The binder covers a patch of strands and neighboring loops on a bacterial YdhG-like domain-containing protein, a surface that mixes aromatic side chains with arginines and lysines. All structures and binding outcomes here come from computation, not measurement.

Target sequence: MAGADNKTQPTAISPAAFIASLDDPRRKADAGVLLSWFEDVTGLEARMWGPSIIGFGRYRYKYATGREGEFLMTGFSPRKAAMSIYILPGYREMGDKLARLGKHKTGASCLYVKSLADIDLAVLREMVEDGLAYMRRTYETWDT

Starting binder, a helical minibinder of 63 residues: MTKREIMIAYLNQYESILHMAGISPEKIEKMSNKELKKLVKEFYEYEEEEPDEKIEEVLKEED

A model of the two together, with the target as the first chain:
Amino acid sequence: MAGADNKTQPTAISPAAFIASLDDPRRKADAGVLLSWFEDVTGLEARMWGPSIIGFGRYRYKYATGREGEFLMTGFSPRKAAMSIYILPGYREMGDKLARLGKHKTGASCLYVKSLADIDLAVLREMVEDGLAYMRRTYETWDT
Amino acid sequence: MTKREIMIAYLNQYESILHMAGISPEKIEKMSNKELKKLVKEFYEYEEEEPDEKIEEVLKEED
Repeated sequence: MAGADNKTQPTAISPAAFIASLDDPRRKADAGVLLSWFEDVTGLEARMWGPSIIGFGRYRYKYATGREGEFLMTGFSPRKAAMSIYILPGYREMGDKLARLGKHKTGASCLYVKSLADIDLAVLREMVEDGLAYMRRTYETWDT
Repeated sequence: MTKREIMIAYLNQYESILHMAGISPEKIEKMSNKELKKLVKEFYEYEEEEPDEKIEEVLKEED
């Protein structure tokens, strides 16, 4: 599956228990909102990936070498510096939505948001729905 | 280990996130040290849960 050093593997810890464990009350509150919000938007049950990533659905990828891995179709992680939000196909085709989203940062890996109050959740919903559609047409996927 | 080797080993821990970002192991091997450092800096700032002295030293060094 994924390489031996990859630390973003599924775990048995409940997402609600993880969120309850957070020290920063604002990050904790935003994470709770996003948990319910993502469940509503995706229609999928949340699952932990690694120590802090809350994911929805699953896809399988394979490199030309034959090496395979699995990961969430979409999700988020309440991190110290920001809320990381995971949406494929990244940001190449989401420029108009990013311009409407509100205050955020993008990196090579994901979308970073300091507070849910800084963004328009209706726009984020569009981005998540587009990302899910992309994942389902591009990869082998599962709802669990 | 060289600075480059330290950066690549660090990024290998985030393979699934990197795949989601469109960054394959092959692409990582082709990146310049400057590109790798930028990516490592992003992951260390936003995705890392624990301090890492090796990475902090790499990020302090000027190219």

Each design mutates the working design, meaning the best binder so far, and is compared with it. Mutated residues always belong to the binder.

The first design combines H19→F and A21→V. H19 hydrogen-bonds to target Y59 and lies against it and target Y61, Y63 and Y139, while A21 rests on target S109. The pair is predicted to impair binding and is dropped. F19 keeps the tyrosine packing without the hydrogen bond, and V21 still meets target S109. Extra bulk may be unwelcome at either site.

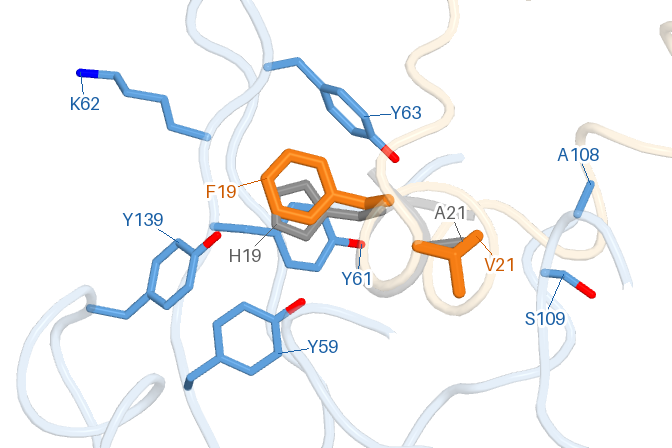
H19→F and A21→V near target Y59, Y61, Y63 and S109, with old side chains gray, new ones orange and target residues blue. In every panel, a dashed line is a polar contact in that particular model; the discussion ignores those that don't recur across predictions.

S16→L replaces a serine that hydrogen-bonds to target N6 and T8 and touches target F71. Honestly, the mutant looks like a wash in the prediction, so the working design stands. Leucine sits against target T8, Y61 and F71, and the added nonpolar contact probably offsets the lost hydrogen bonds.

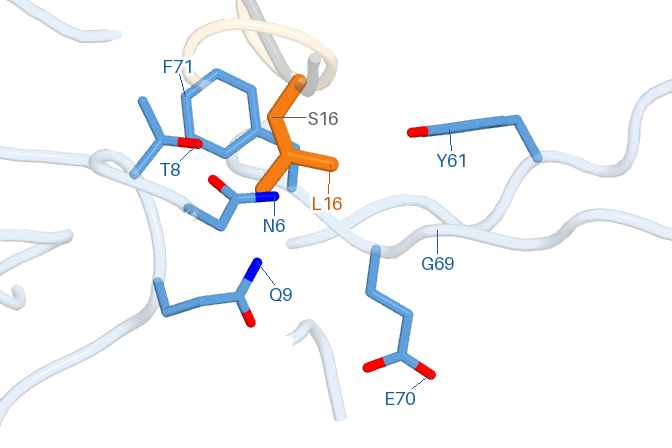
S16→L beside target N6, T8, Y61 and F71.

Y14→M and E42→A come together. Y14 hydrogen-bonds to target K7, and E42 bonds to target A108, S109 and Y112 while lying along target G107. Following these mutations, the binder is expected to bind less tightly, and neither is kept. M14 only grazes target N6, and A42 has no lasting contact. Losing the glutamate's network is a plausible cause, though Y14 may matter too.

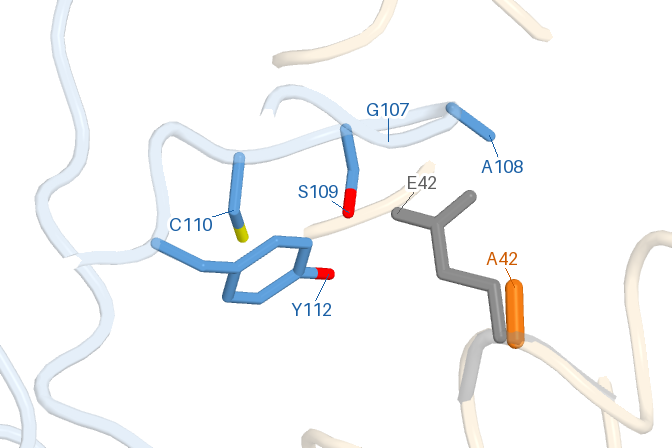
E42→A facing target G107, A108, S109 and Y112.

I17→P changes a helix 1 residue nestled among target T8, I53, F71 and Y86. It leaves predicted binding about where it was and is not adopted. Proline reaches only target T8 and F71. New contacts from binder S16 to target Y61 and the E70 backbone may compensate.

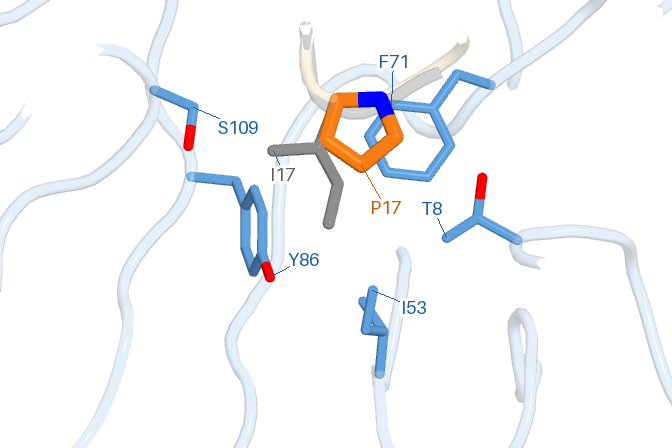
I17→P among target T8, I53, F71 and Y86.

E15→R and E47→P replace two acids. E15 forms a salt bridge with target R67 and a hydrogen bond with target Y61. E47 pairs with target R79 and bonds to target S84 and Y86. The modelled result is a wash, and the working design is unchanged. R15 puts a positive charge beside target R67, and P47 makes no sustained contact. The contacts do not explain why this costs so little.

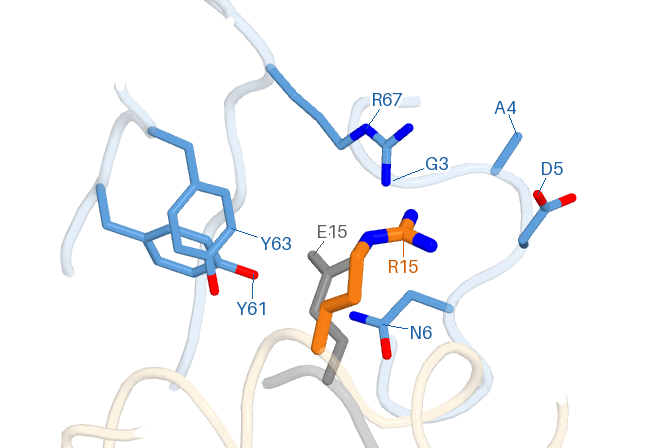
E15→R near target Y61, Y63 and R67.

A21→G removes the methyl group that rests on target S109. Following this mutation, the binder is predicted to bind more tightly, and it becomes the working design. The G21 backbone hydrogen-bonds to target R92 and S109, and the backbone of binder I17 also reaches that serine, although binder E42 lets go of it. Without a side chain here, the end of helix 1 can probably settle closer to the target loop.

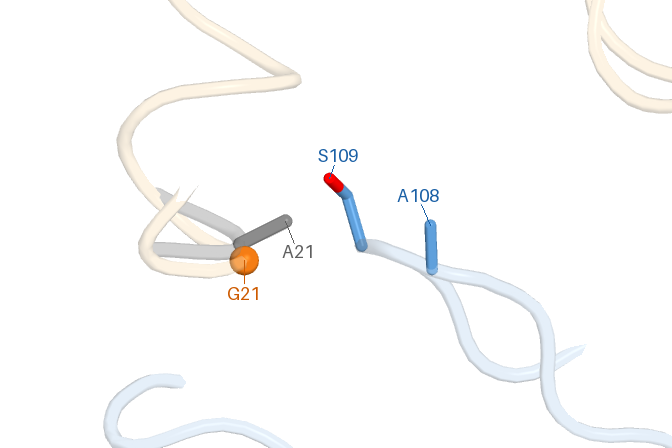
A21→G next to target A108 and S109.

M20→I and E42→D shorten two side chains. M20 lies across target F71, L72, Y86 and L88, and E42 holds target G107, A108 and Y112. Together they weaken computed binding and are set aside. I20 misses target L72, and D42 only brushes its former partners. Both sites seem to need reach, though their effects cannot be separated.

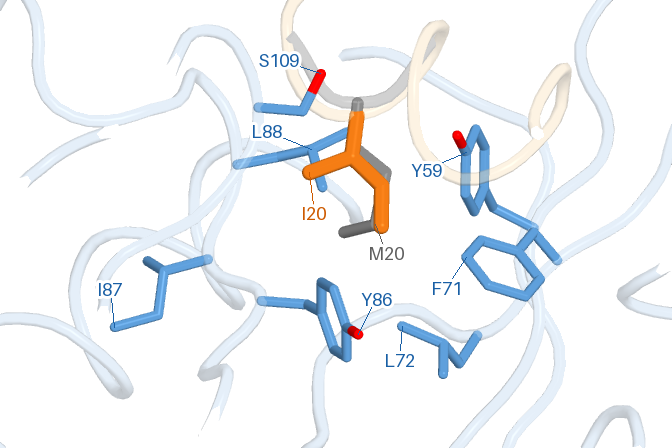
M20→I against target F71, L72, Y86 and L88.

S16→L returns with E49→D and E57→K. S16 now bonds to target N6, T8 and Y61, E49 bonds to target S52 and pairs with target R79, and E57 has no regular partner. This mutant looks like an improvement in the prediction, and all three mutations enter the working design. L16 lies on target Y61 and F71, D49 makes hydrogen bonds with target K80 that involve both backbones, and K57 stays unengaged. Binder Q13 and Y14 lose their bonds to target K7. Since S16→L alone was neutral earlier, the new hold on target K80 is a reasonable but unproven explanation.

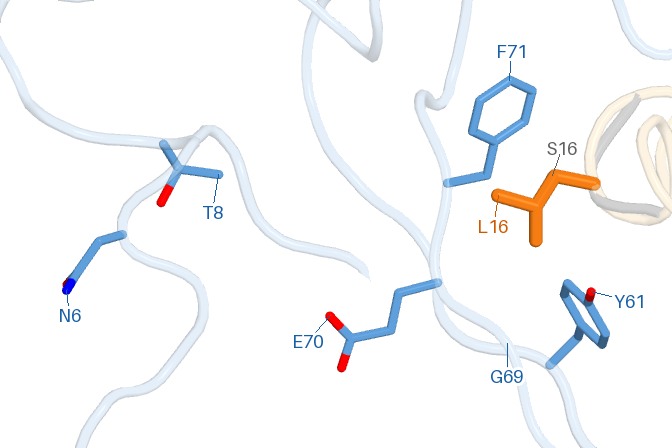
S16→L near target N6, T8, Y61 and F71.

P25→D, E26→K and D49→N are made together. P25 leans on target Y63 and R67, E26 has no consistent contact, and D49 holds target K80. Following these mutations, the binder is expected to bind far less tightly, so they are discarded. D25 and K26 turn to target A64, N49 scarcely reaches target R79 and K80, and binder H19 and S24 leave target Y63. Loosening both ends of the interface may account for the drop.

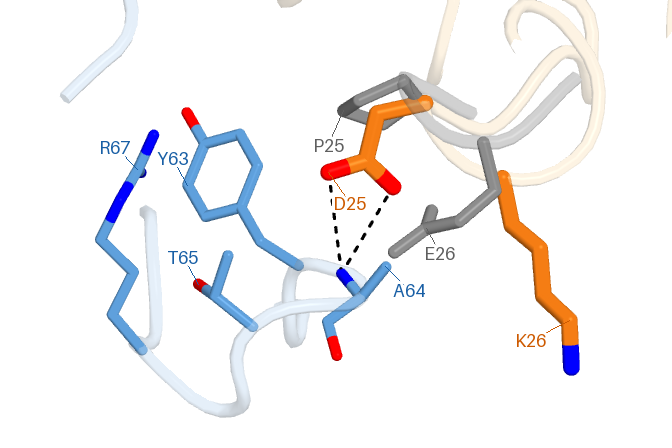
P25→D and E26→K near target Y63, A64, T65 and R67.

The next design carries E15→D, E26→R and Y46→R. E15 engages target Y61 and R67, and E26 is free. Y46 covers target A81, A82 and Y112 and hydrogen-bonds to target K105. The set badly impairs predicted binding and is not kept. D15 retains only the salt bridge, R26 finds no partner, and R46 leaves the two alanines and sits near the like-charged target K105. Losing the ring's packing is one likely contributor.

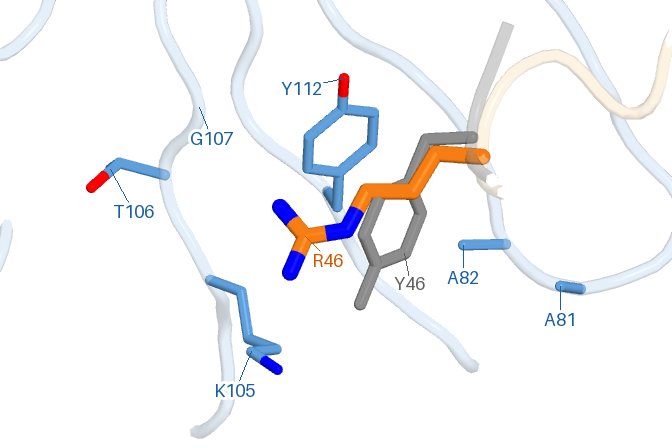
Y46→R near target A81, A82, K105 and Y112.

I17→E, H19→F and S24→L alter helix 1 and the loop after it. I17 touches target F71 and Y86, H19 sits in the target's tyrosine cluster, and S24 meets target Y63. Honestly, this looks like a large step backward in the model, and it is dropped. The binder shifts position, with E17 pairing with target R79, F19 lying on target Y63 and F71, and L24 on target Y61. A charge in a largely nonpolar site may be pulling the helix out of place.

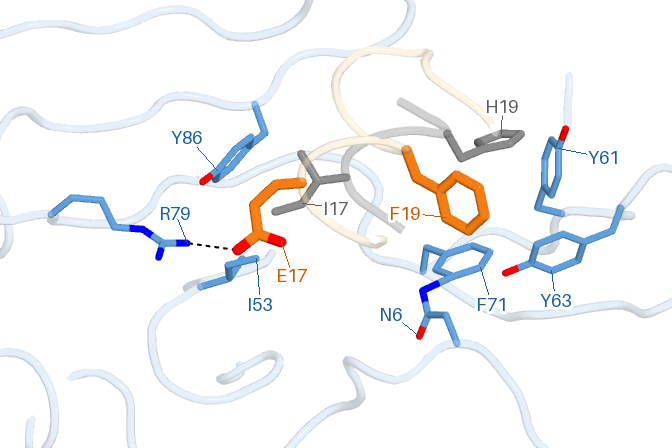
H19→F and I17→E near target Y63, F71, R79 and Y86.

L16→W, H19→F and Y46→E change three residues that meet aromatic rings: L16 at target Y61 and F71, H19 at the tyrosine cluster, and Y46 at target Y112, A81 and A82. With them, the binder is predicted to bind much less tightly, and the working design stays. W16 gains no new partners, F19 keeps only target Y61 and Y63, and E46 pairs with target K105 but leaves the alanines. Both charges at position 46 now appear in weaker designs, suggesting that packing matters more there, though other mutations accompany each.

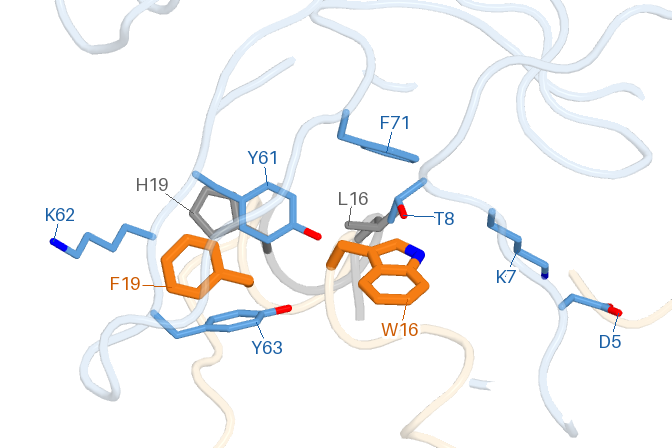
H19→F and L16→W near target Y61, Y63 and F71.

G21→P is paired with E42→D. G21 bonds through its backbone to target S109, and E42 to target A108 and Y112. The pair sharply lowers computed affinity and is left behind. The binder moves: P21 presses on target G90 and S109, D42 loses its hold, and binder I17 leaves target F71 and Y86. Proline probably blocks the close approach that glycine allows, and aspartate again seems too short.

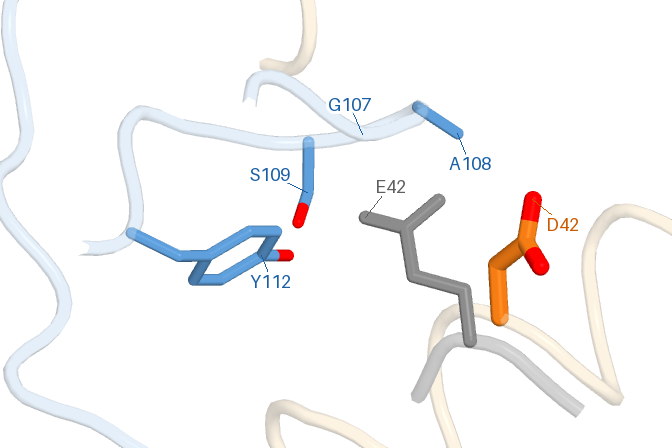
E42→D facing target G107, A108, S109 and Y112.

H19→N comes with E48→T. H19 contacts target Y59, Y61, Y63 and Y139, whereas E48 has no stable partner. The prediction shows an improvement, and this becomes the working design. N19 touches only target Y63, and T48 remains free. Binder E15 switches its hydrogen bond from target Y61 to Y63, and binder I17 gains target I53. A smaller residue at 19 may let helix 1 seat better, but neither mutation is tested alone.

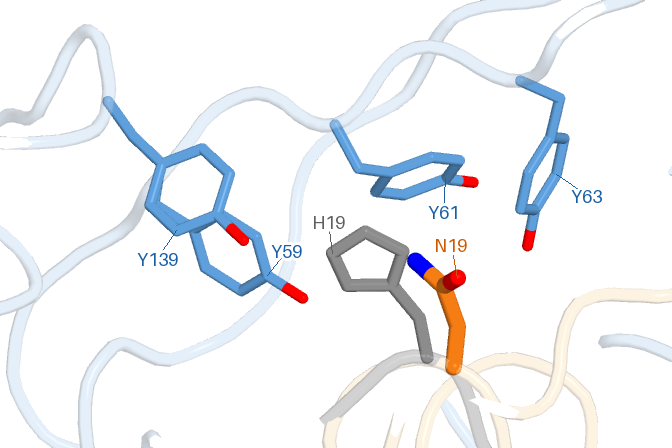
H19→N beside target Y59, Y61, Y63 and Y139.

L16→S, N19→H and D49→E restore three starting residues. L16 lies on target Y61 and F71, N19 on target Y63, and D49 on target R79 and K80. Following these reversions, the binder is expected to bind less tightly, so they are not kept. S16 and H19 recover their hydrogen bonds and E49 its salt bridge, but the hold on target K80 disappears, as does the backbone bond from binder L18 to target S109. Those losses may outweigh the regained contacts.

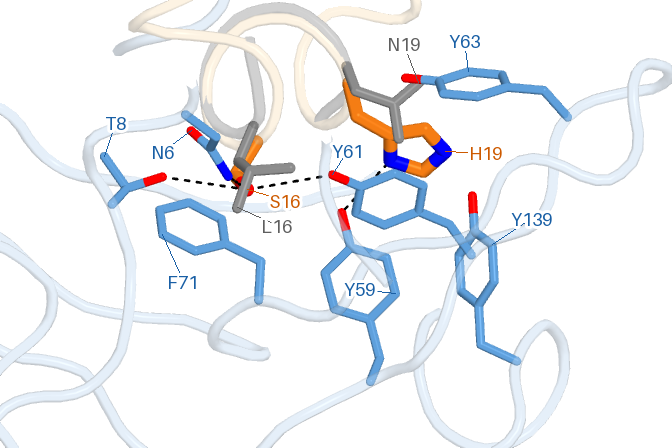
L16→S and N19→H near target N6, T8, Y59, Y61 and F71.

I17→V, S24→W and E47→P form the next design. I17 fits against target I53, F71 and Y86, S24 against target Y63, and E47 bonds to target R79, S84 and Y86. They greatly impair modelled binding and are discarded. V17 falls short of target I53, W24 spreads over target Y61 and Y63, and P47 touches only target Y112. Prolines at 17 and 47 were tolerated earlier, so the bulky tryptophan or the changed background may be responsible.

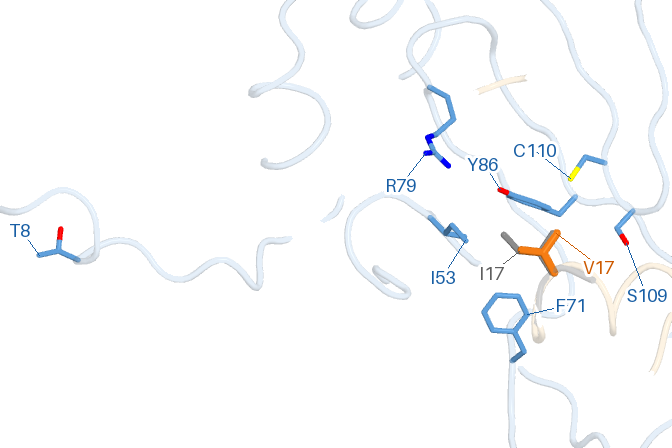
I17→V among target I53, F71 and Y86.

Q13→F, E15→W and N19→L make helix 1 more hydrophobic. Q13 is unengaged, E15 bonds to target Y63 and R67, and N19 touches target Y63. The mutant looks like a big step backward in the prediction and is dropped. F13 finds nothing, W15 lies on target Y61 and Y63 without the salt bridge, L19 moves to target Y61, and binder I17 loses its bond to target S109. Bulk beside the tyrosines may unseat the helix.

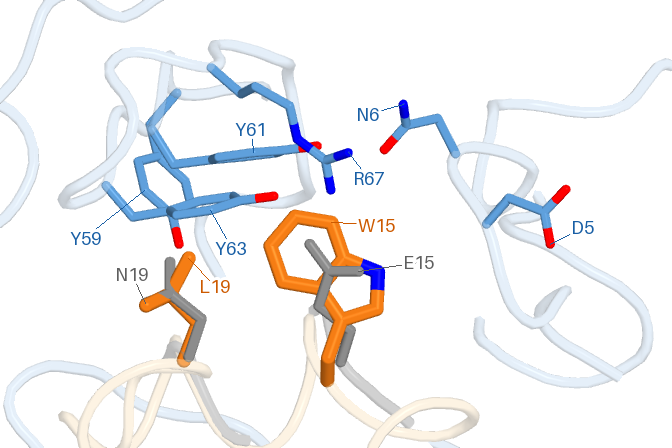
E15→W and N19→L near target Y61, Y63 and R67.

Q13→N, E47→Q and D49→H are combined. Q13 has no partner, E47 forms a salt bridge with target R79, and D49 holds target K80. Following these mutations, predicted binding is weaker, and the working design stands. N13 stays free, Q47 hydrogen-bonds to target R79, Y86 and Y112, and H49 turns to target S52 and R79. Removing two acids from this basic edge and releasing target K80 could explain the loss.

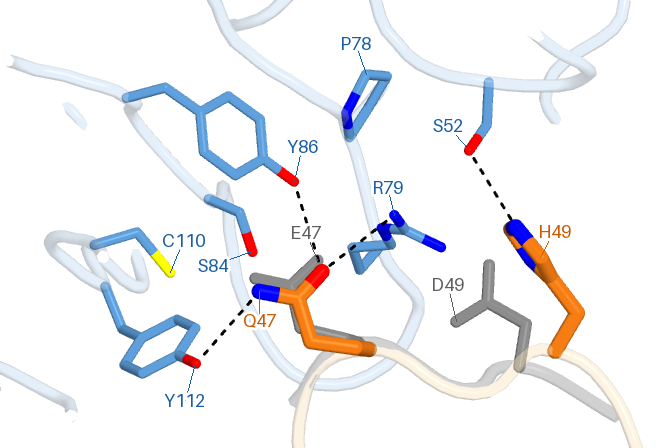
E47→Q and D49→H near target S52, R79, Y86 and Y112.

E45→P changes a helix 3 residue that only skims target A81. It severely impairs predicted binding and is not adopted. P45 skims the same alanine, but binder E42 loses target G107 and A108, and binder L18 loses target S109. Proline cannot donate a helical backbone hydrogen bond, so it probably distorts the helix that positions E42.

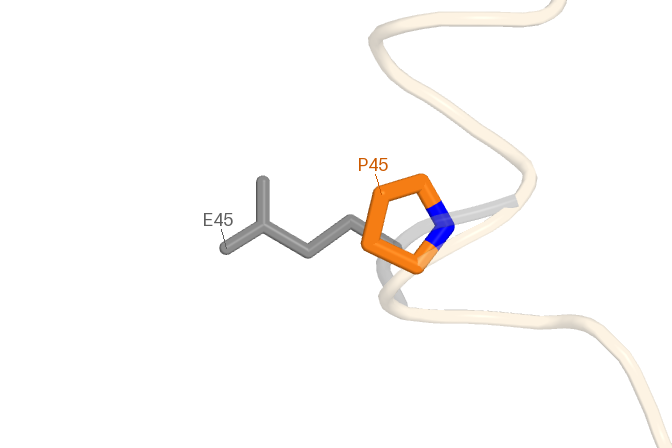
E45→P, with no target residue close enough to draw.

The best design overall carries S16→L, H19→N, A21→G, E48→T, E49→D and E57→K. It is predicted to bind far better than the starting binder, with a confidently modelled interface.

Final sequence: MTKREIMIAYLNQYELILNMGGISPEKIEKMSNKELKKLVKEFYEYETDEPDEKIEKVLKEED

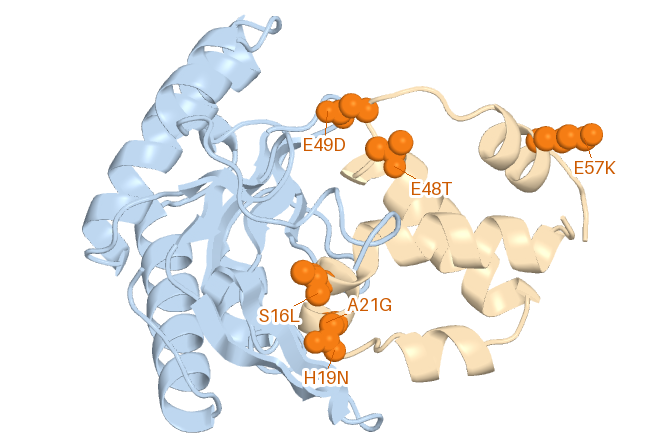
The final complex, with the target pale blue, the binder pale orange and the mutated side chains as orange spheres.

Against this target, the predictions favor nonpolar side chains at binder positions 16, 17 and 20, covering target F71 and Y86 and their neighbors. Glycine at 21, the only gain isolated by a single mutation, appears to bring the helix backbone up to target S109. Around target Y63, they favor modest sizes, with binder N19, S24 and P25, plus E15 reaching to target R67.

On the other side, they favor a full-length glutamate at binder position 42 for target A108 and Y112, a tyrosine at 46 for target A82 and Y112, and acids at 47 and 49 for target R79 and K80. The case for E15 and E47 is softer, since one design replaces both with little predicted change.

The clearest thing to avoid is proline at binder position 45. On evidence from combined mutations, the predictions also disfavor a side chain larger than glycine's at 21, bulky hydrophobic residues at 19 or 24, a charge at 17 or 46, and a shorter side chain at 42.